Fitting an antibody to the repressor NrdR

The target is the transcriptional repressor NrdR from Rickettsiales: MKCPFCQSANISVKDSRETDNGRTIRRRRHCLSCKGRFTTFERIQTRKLFVVKRSGTKRPFDSSKILNSITTALRKRNFTSDQIDELTNKITLKIESSINKEIPSRTIGKLIMQELAKIDQVAYIRFASVYKDFATAQDFAKFISKIKK

The starting binder is an antibody Fv, with heavy and light variable domains: VH: DVQLQESGPSLVKPSQTLSLTCSVTGDSIRYVQWSWIRKFPGNRLEYMGYVALFGLLDYNPSLKSRISITRDTSKNQYYLDLNSVTTEDTATYYCANGNLDYWGQGTLVTVSA VL: DIVLTQSPATLSVTPGNSVSLSCRASQSVSKFLHWYQQKSHESPRLLIKYGSRRESGIPSRFRGRGRGTRFRLSINSVETEDFGMYFCQQDLLQPPTFGGGTKLEIK

Folding the sequences together gives this model.
């Protein structure tokens, strides 16, 4: 497991507890390299779900990637770990509630942006900048100036 | 805190386009997603859709061919256009933030000949 | 779409008594069900998020319970200011949907 902030593998578990009627184990983790804190969830998976990348490649769904994305987007944004966990769980449930066995990676990105847009503009921008692939630094700066208004 | 106010015509003829404006004031910097909801006579509520920055939007499938939600960031406004209205579109229209914890006062729009 | 069925449609109650309103979802919405109050000529007011979390400024006589498909809103010792419409709303599954409402009225 790599730190979502600095990609170090030097991660300790500080706390573990059951949630969601015992179906989820929530672990609070600490990066010993950058001192970042983040939470992971371990769930019993009773149905296989695959993510279809833009290339057509299929990979098993990994909810920890959603948690990492949310944690990174909300770092230092004055949200409790419980709020981050709640948001991550909501997005994971939206994905797992799909009738389809396959989900496009762009749909996952849309779901994350949808939820971030409800709660924090900066977190939304951080996540979107990874997904939107702005062509130049000038395009990004122009976009930021519109939002500050 | 955020305040929202709907504006637009109170009467629209069948087959025309219903166009409403939501003006947002106060501390709107935390919110980038804006929604439209309507309440029919008889108290049935329907979520219509939202718009957010970067072209993110989603519409209720029941309205997808008739609805457009847009925004003008420079005016801090967002808009609802509902095409080809019928008397069944008579409702009170609300704008709200993405979390639905801030609502406008609502505006009654009647569709009649 | 997820259908939320609220019962009863109308509840007549004398102030001071307690009531319980039901909301049933056509499929699981986990804890992502919320309760709103709407009085005459007012906008909906959020009371309860996530099945049981009271919003800031909401009196403790309002209590939400439930998860999955069955949810309840309780109002202990109803006050005259509590009369109006109550709606449940889910936002786990698209599109977000509302229940048909329960009218709480005096008597």
């Amino acid at each position: 497991m790599k730190c979502p902030f600095c990609q170090s593998a030097n991660i300790s578990v500080k706390d573990s507890r059951e949630t969601d009627n015992g179906r989820t184990i929530r672990r609070r983790r600490h990066c010993l390299s950058c001192k970042g804190r983040f939470t992971t969830f371990e769930r019993i998976q009773t149905r296989k779900l695959f993510v279809v990348k833009r290339s057509g490649t299929k990979r098993p769904f990994d909810s920890s990637k959603i948690l990492n994305s949310i944690t990174t987007a909300l770092r230092k944004r004055n949200f409790t770990s419980d709020q981050i966990d709640e948001l991550t769980n909501k997005i994971t449930l939206k994905i797992e509630s799909s009738i389809n066995k396959e989900i496009p990676s762009r749909t996952i990105g849309k779901l994350i942006m949808q939820e971030l847009a409800k709660i924090d503009q900066v977190a939304y921008i951080r996540f979107a900048s990874v997904y939107k692939d702005f062509a130049t630094a000038q395009d990004f700066a122009k976009f930021i100036s519109k939002i500050k208004k | 805190d955020v305040q929202l106010q709907e504006s637009g015509p109170s009467l629209v003829k069948p087959s025309q386009t219903l166009s409403l404006t939501c003006s947002v004031t106060g501390d709107s910097i935390r919110y980038v997603q804006w929604s439209w909801i309507r309440k029919f006579p008889g108290n049935r509520l329907e979520y219509m859709g939202y718009v957010a920055l970067f072209g993110l939007l989603d519409y209720n499938p029941s309205l997808k061919s008739r609805i457009s939600i847009t925004r003008d960031t420079s005016k801090n406004q967002y808009y609802l256009d509902l095409n080809s209205v019928t008397t069944e579109d008579t409702a009170t229209y609300y704008c709200a933030n993405g979390n639905l914890d801030y609502w406008g006062q609502g505006t009654l729009v009647t569709v009649s000949a | 779409d997820i259908v939320l069925t609220q019962s009863p449609a109308t509840l007549s109650v004398t102030p001071g008594n307690s009531v319980s309103l039901s909301c049933r979802a056509s499929q699981s919405v986990s804890k992502f069900l919320h309760w709103y109050q709407q009085k005459s000529h007012e906008s909906p007011r959020l009371l309860i998020k996530y099945g049981s979390r009271r919003e800031s400024g909401i009196p403790s006589r309002f209590r939400g319970r439930g998860r999955g498909t069955r949810f309840r809103l309780s109002i202990n010792s109803v006050e005259t200011e509590d009369f109006g419409m109550y709606f449940c709303q889910q936002d786990l599954l698209q599109p977000p949907t509302f229940g048909g409402g329960t009218k709480l009225e005096i008597k």

The site is mostly helical. The heavy chain lies against target residues from K110 to F143, including a hydrophobic patch around Y124, while the light chain meets the target's charged E86, K90 and K94. Residues are numbered sequentially along each chain, not by an antibody convention. Every structure and outcome here is computed, and none has been measured.

What does heavy-chain V32→P with light-chain K31→R/G51→A do? In this first trial, V32 rests against target A117, Q121 and Y124, K31 forms a salt bridge with target E86, and G51 has no lasting contact. The variant is a much poorer predicted binder than the start, which remains the running best. It has no reliable pose, so the cause stays open.

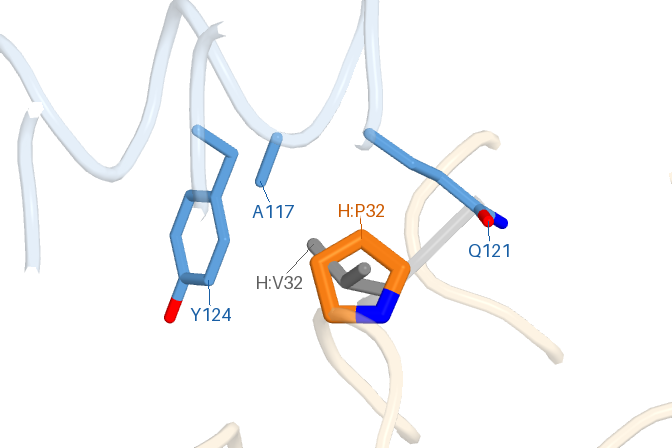
Heavy-chain V32→P by target A117, Q121 and Y124, with the old side chain gray, the new one orange and target residues blue. Throughout, dashed lines are the polar contacts of just the one model drawn; the text counts only contacts that most of the models share.

How about heavy-chain D58→S with light-chain R53→Q? D58 grazes target K110, and R53 pairs with target E86. The pair is expected to hurt badly, and its placement is uncertain. Both substitutions remove a charge near an opposite one, which may weaken the attraction.

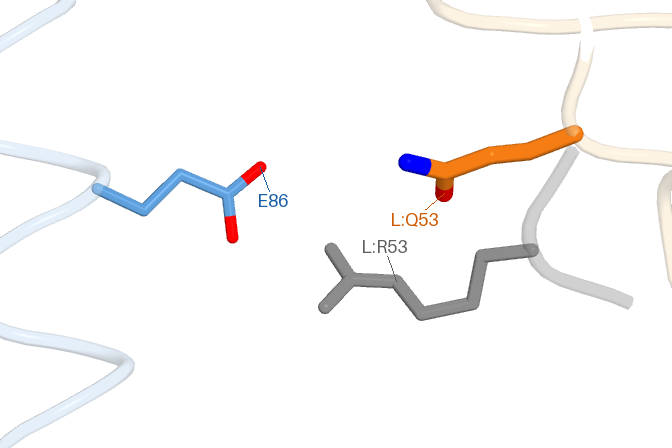
Light-chain R53→Q beside target E86.

What comes of heavy-chain Y50→N/L53→I/G98→M with light-chain Q94→L? Y50 leans on target Q114, and the L53 backbone hydrogen-bonds to target Y124. G98 skims target K118, and Q94 skims target K94 and Q114. The modelled interface deteriorates sharply. Without a dependable pose, no single substitution can be blamed.

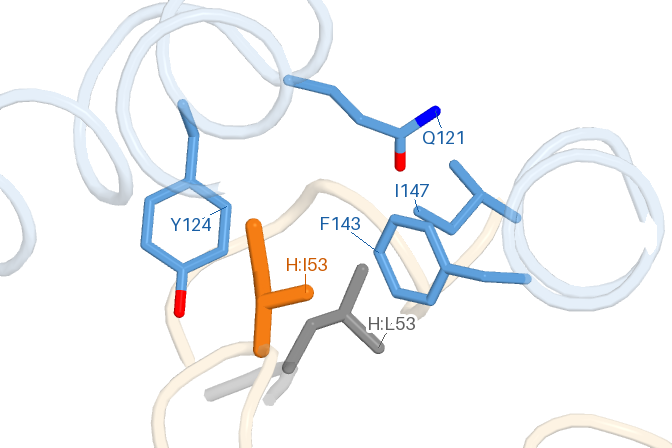
Heavy-chain L53→I, overlaid on the earlier pose, with target Q121, Y124, F143 and I147.

Do aromatic rings suit heavy-chain V32→F/G98→Y? The valine sits against target A117, Q121 and Y124, and the glycine just reaches target K118. The change is expected to reduce affinity greatly. No clear pose emerges, though the rings may be too bulky so near the target.

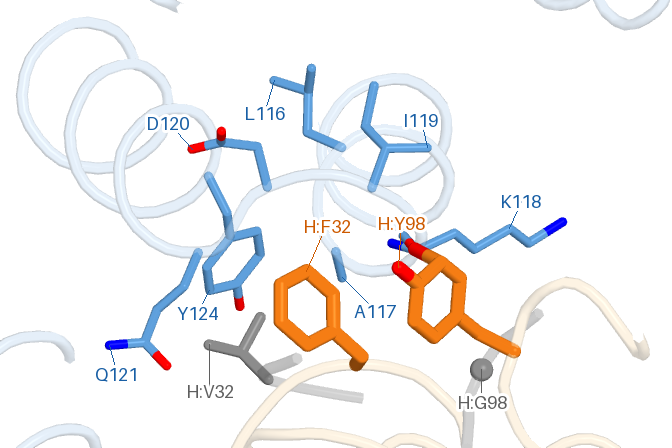
Heavy-chain V32→F/G98→Y with target residues L116 through Q121, and Y124.

What happens with heavy-chain R30→P/V32→T/Y50→E and light-chain L92→I? R30 brushes target Q121, V32 lies by target A117, and Y50 meets target Q114. L92 touches target L93 and hydrogen-bonds through its backbone to target K94. This is a far poorer predicted binder, too uncertainly placed to explain.

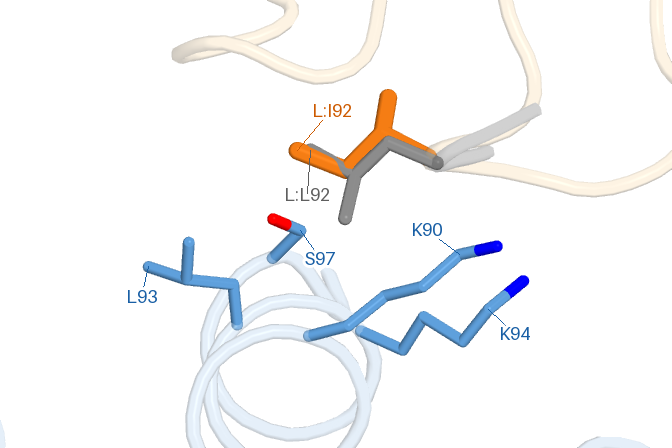
Light-chain L92→I, overlaid on the earlier pose, with target K90, L93, K94 and S97.

And heavy-chain I29→F/L53→I/G98→H with light-chain F32→S? I29 and G98 lightly touch target Q121 and K118 respectively, L53 bonds to target Y124, and F32 lies against target K90. A large drop in affinity is predicted, with no trustworthy pose. Serine could not cover the lysine's aliphatic stem as a ring does, but that is only one possible cause.

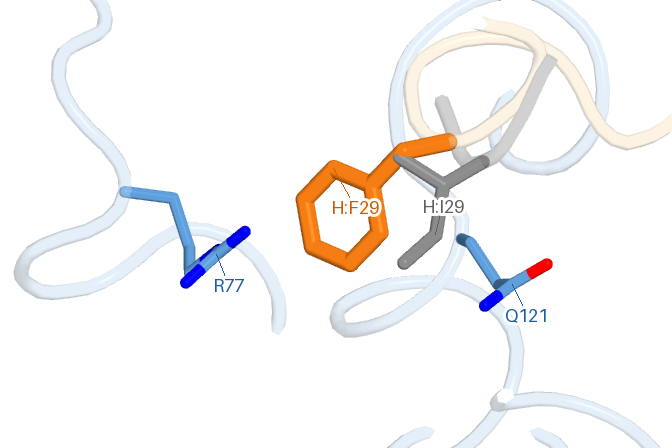
Heavy-chain I29→F, overlaid on the earlier pose, with target R77 and Q121.

How does heavy-chain G98→S fare with light-chain L33→H/R53→Q/Q94→E? G98 is at the edge of target K118, L33 makes no stable contact, R53 pairs with target E86, and Q94 grazes target K94 and Q114. The set is expected to hurt. Its pose is unresolved, but both variants carrying R53→Q lose ground, hinting that the salt bridge matters.

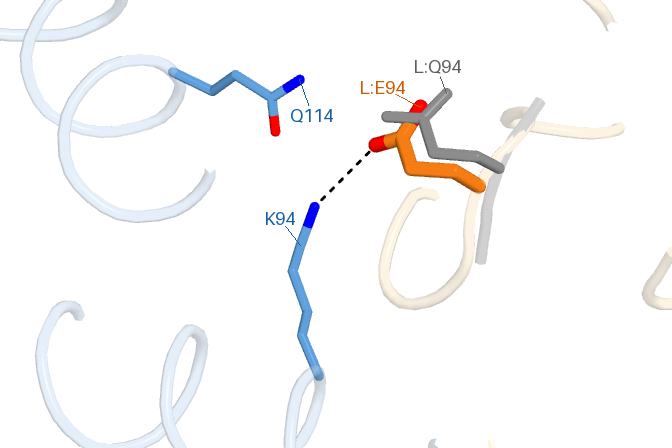
Light-chain Q94→E near target K94 and Q114.

What follows from heavy-chain R30→N/L57→G with light-chain L92→T? R30 is near target Q121, the L57 backbone bonds to target K110, and L92 meets target L93 and K94. The modelled interface deteriorates severely. No firm pose is found, although glycine may loosen the second heavy-chain loop.

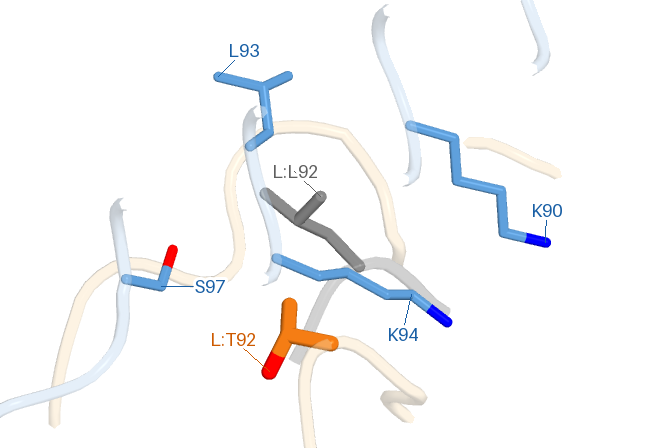
Light-chain L92→T with target K90, L93, K94 and S97.

What about two tyrosines, heavy-chain I29→Y/V32→Y? I29 skims target Q121, while V32 contacts it along with target A117 and Y124. The result is a poorer predicted binder. Y29 makes no lasting contact, and Y32 rests on and hydrogen-bonds to Q121 but gives up A117 and Y124. Heavy-chain F54 gains target I147 and heavy-chain D58 pairs with target K110, yet these apparently do not compensate. Position 32 may need a compact side chain to sit snugly.

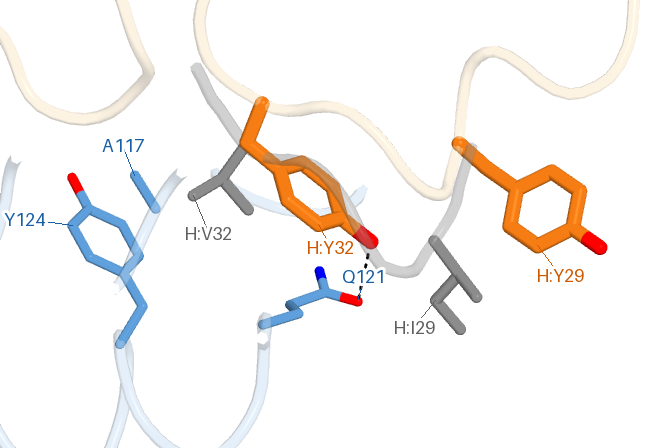
Heavy-chain I29→Y/V32→Y with target A117, Q121 and Y124.

Where does heavy-chain A52→S/L56→Y with light-chain F32→Y lead? A52 brushes target Y124, L56 nestles among target K110, M113, Q114 and Y124, and F32 covers target K90. The trial is expected to reduce affinity steeply. With the pose in doubt, crowding around position 56 is only a guess.

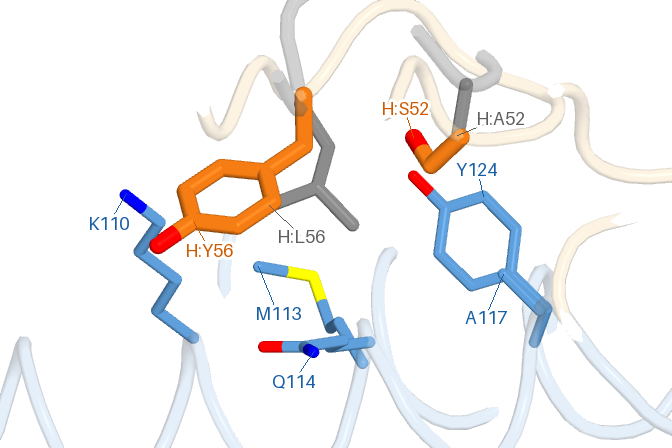
Heavy-chain A52→S/L56→Y, overlaid on the earlier pose, with target K110, M113, Q114, A117 and Y124.

What is the effect of heavy-chain I29→Q with light-chain S30→I? The old residues make only glancing contact, with target Q121 and L93 respectively. The modelled interface deteriorates. The backbones of heavy-chain Q29 and R30 now bond to target Q121, heavy-chain N99 meets target K118, and I30 grazes target D20, R23 and L93. However, hydrogen bonds to target Q114 and K110 disappear, and light-chain R67 comes close to target R23. Those losses and the repulsion between arginines may outweigh the gains.

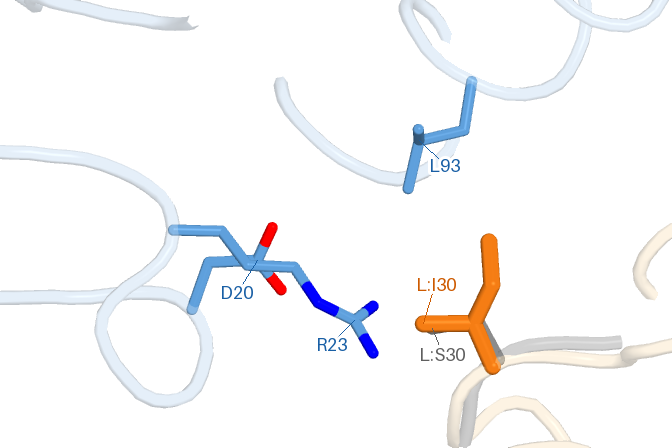
Light-chain S30→I with target D20, R23 and L93.

How does heavy-chain R30→F with light-chain D91→P turn out? R30 just touches target Q121, while D91 forms a salt bridge with target K90 and a backbone hydrogen bond with target K94. Predicted affinity falls a long way, and the pose is undetermined. Proline removes the negative charge and restricts the backbone, either of which could matter.

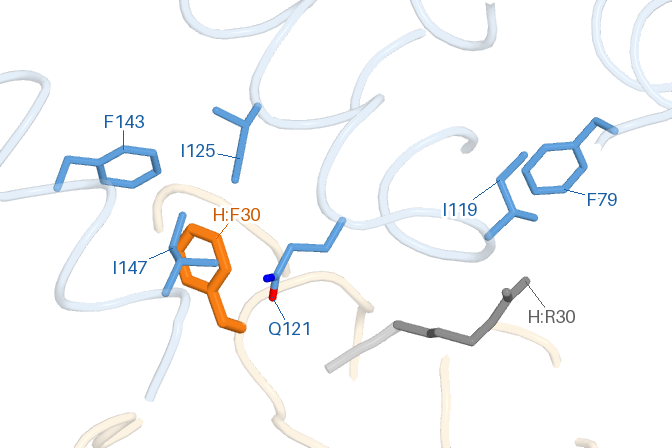
Heavy-chain R30→F, overlaid on the earlier pose, with target F79, I119, Q121, I125, F143 and I147.

What of heavy-chain Y31→I with light-chain S30→R/F32→L/D91→Q? Y31 has no stable contact, S30 skims target L93, and F32 and D91 both engage target K90. This is expected to hurt considerably, leaving the start as the running best. No pose is reliable, but both trials that neutralize D91 fare badly, consistent with the target's lysines favoring an acid.

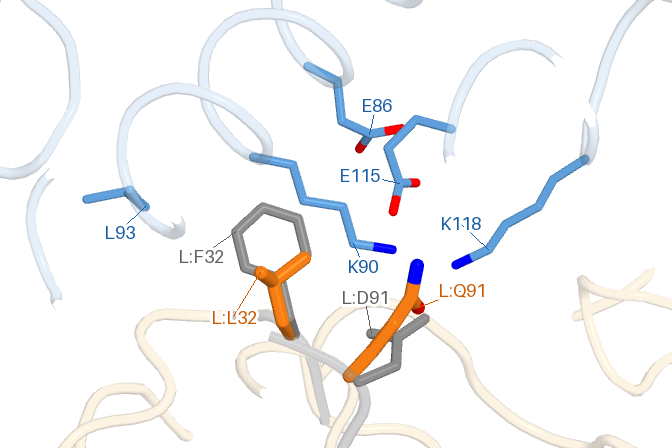
Light-chain F32→L/D91→Q, overlaid on the earlier pose, with target E86, K90, L93, E115 and K118.

What does heavy-chain V32→P/Q33→A/G98→A bring? V32 contacts target A117, Q121 and Y124, Q33 touches A117 and bonds to the target Q114 backbone, and G98 grazes target K118. The modelled interface improves, and this becomes the running best. P32 keeps the valine's contacts and adds target D120, A33 stays on A117, and A98 settles against K118. Heavy-chain R30 and L53 gain contacts with target Q121, and heavy-chain F54 with target I147, although hydrogen bonds to target Q114, K110 and K94 are lost. Small nonpolar side chains may let the loops sit closer. V32→P also appeared in the much poorer first trial, so its company seems to matter.

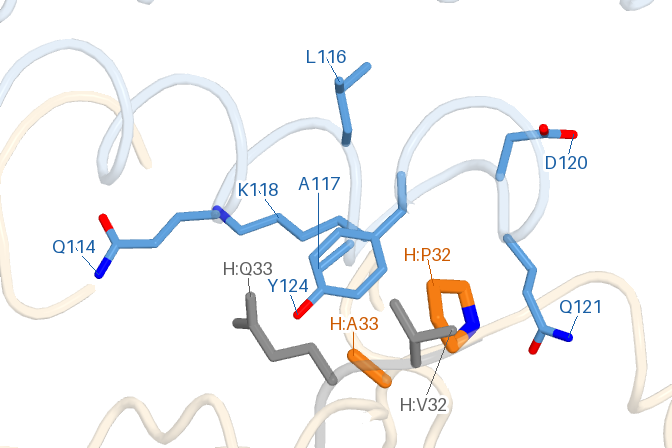
Heavy-chain V32→P/Q33→A with target Q114, L116, A117, K118, D120, Q121 and Y124.

What happens on adding heavy-chain I29→K with light-chain G51→A? I29 brushes target Q121, and G51 has no lasting contact. The pair is expected to enhance affinity and joins the running best. The K29 backbone bonds to target Q121, while A51 stays off the target. Heavy-chain F54 trades target I147 for F140, and light-chain R67 hydrogen-bonds to target N21. Q29 made the same kind of backbone bond in a poorer design, so that bond alone does not explain the gain.

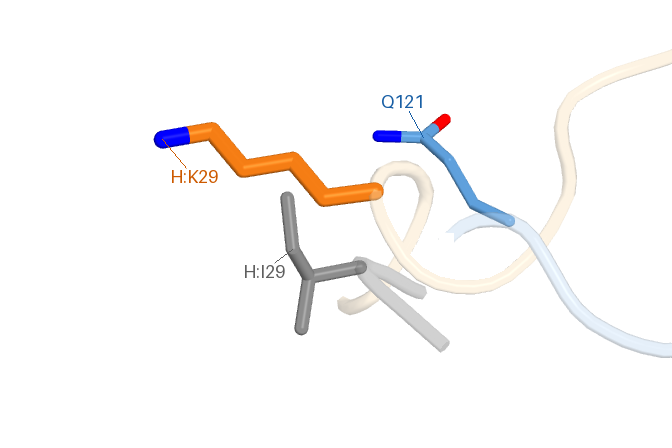
Heavy-chain I29→K beside target Q121.

And how does heavy-chain N99→A fare with light-chain S28→T/Y50→S/P96→D? In the running best, N99 lies against target K118 and Y50 against target E86, while S28 and P96 lack stable contacts. The variant is a better predicted binder and is kept. A99 still meets K118, S50 hydrogen-bonds to E86, and T28 and D96 remain without steady partners. Light-chain D91 gains a salt bridge to target K118. Light-chain L92 recovers its backbone bond to target K94 but slips off target K90 and L93. A better polar match may be responsible, though no substitution is tested alone.

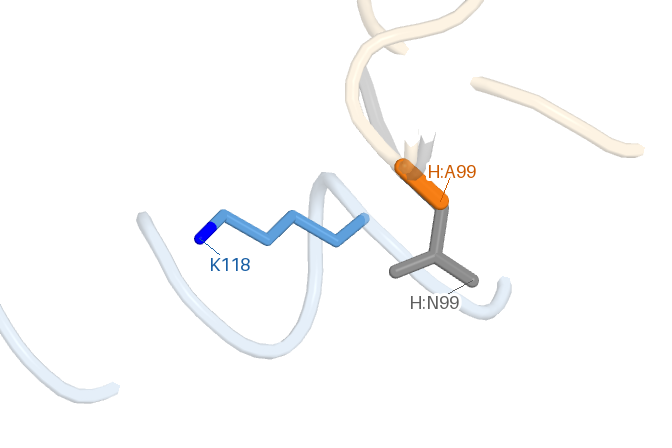
Heavy-chain N99→A beside target K118.

The best design overall carries heavy-chain I29→K/V32→P/Q33→A/G98→A/N99→A and light-chain S28→T/Y50→S/G51→A/P96→D. It is a far better predicted binder than the start, with a moderately confident interface: VH: DVQLQESGPSLVKPSQTLSLTCSVTGDSKRYPAWSWIRKFPGNRLEYMGYVALFGLLDYNPSLKSRISITRDTSKNQYYLDLNSVTTEDTATYYCANAALDYWGQGTLVTVSA VL: DIVLTQSPATLSVTPGNSVSLSCRASQTVSKFLHWYQQKSHESPRLLIKSASRRESGIPSRFRGRGRGTRFRLSINSVETEDFGMYFCQQDLLQPDTFGGGTKLEIK

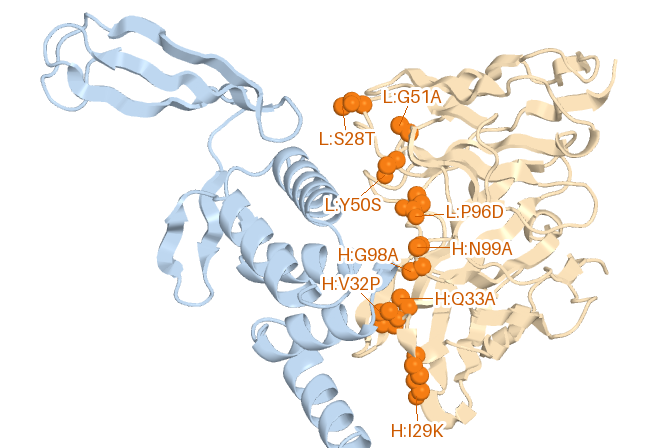
The final complex, with the target pale blue, the binder pale orange and side chains that differ from the start as orange spheres.

The predictions favor a hydrophobic anchor, with heavy-chain L53, F54 and L56 around target Y124 and F54 extending to target I125, A128, F140 and F143. Beside it they favor compact, nonpolar side chains at heavy-chain 32, 33, 98 and 99, facing target A117 and K118, while the backbone at heavy-chain 29 and 30 bonds to target Q121. On the light chain they favor complementary polarity: K31, R53 and the S50 hydroxyl for target E86, and D91 for target K90 and K118, with the F32 ring lying over E86 and K90.

They disfavor bulky residues at heavy-chain 32 and 98, loss of the charge at light-chain 53 or 91, and replacement of light-chain F32. Every trial combines substitutions, so these preferences are inferences about groups of changes.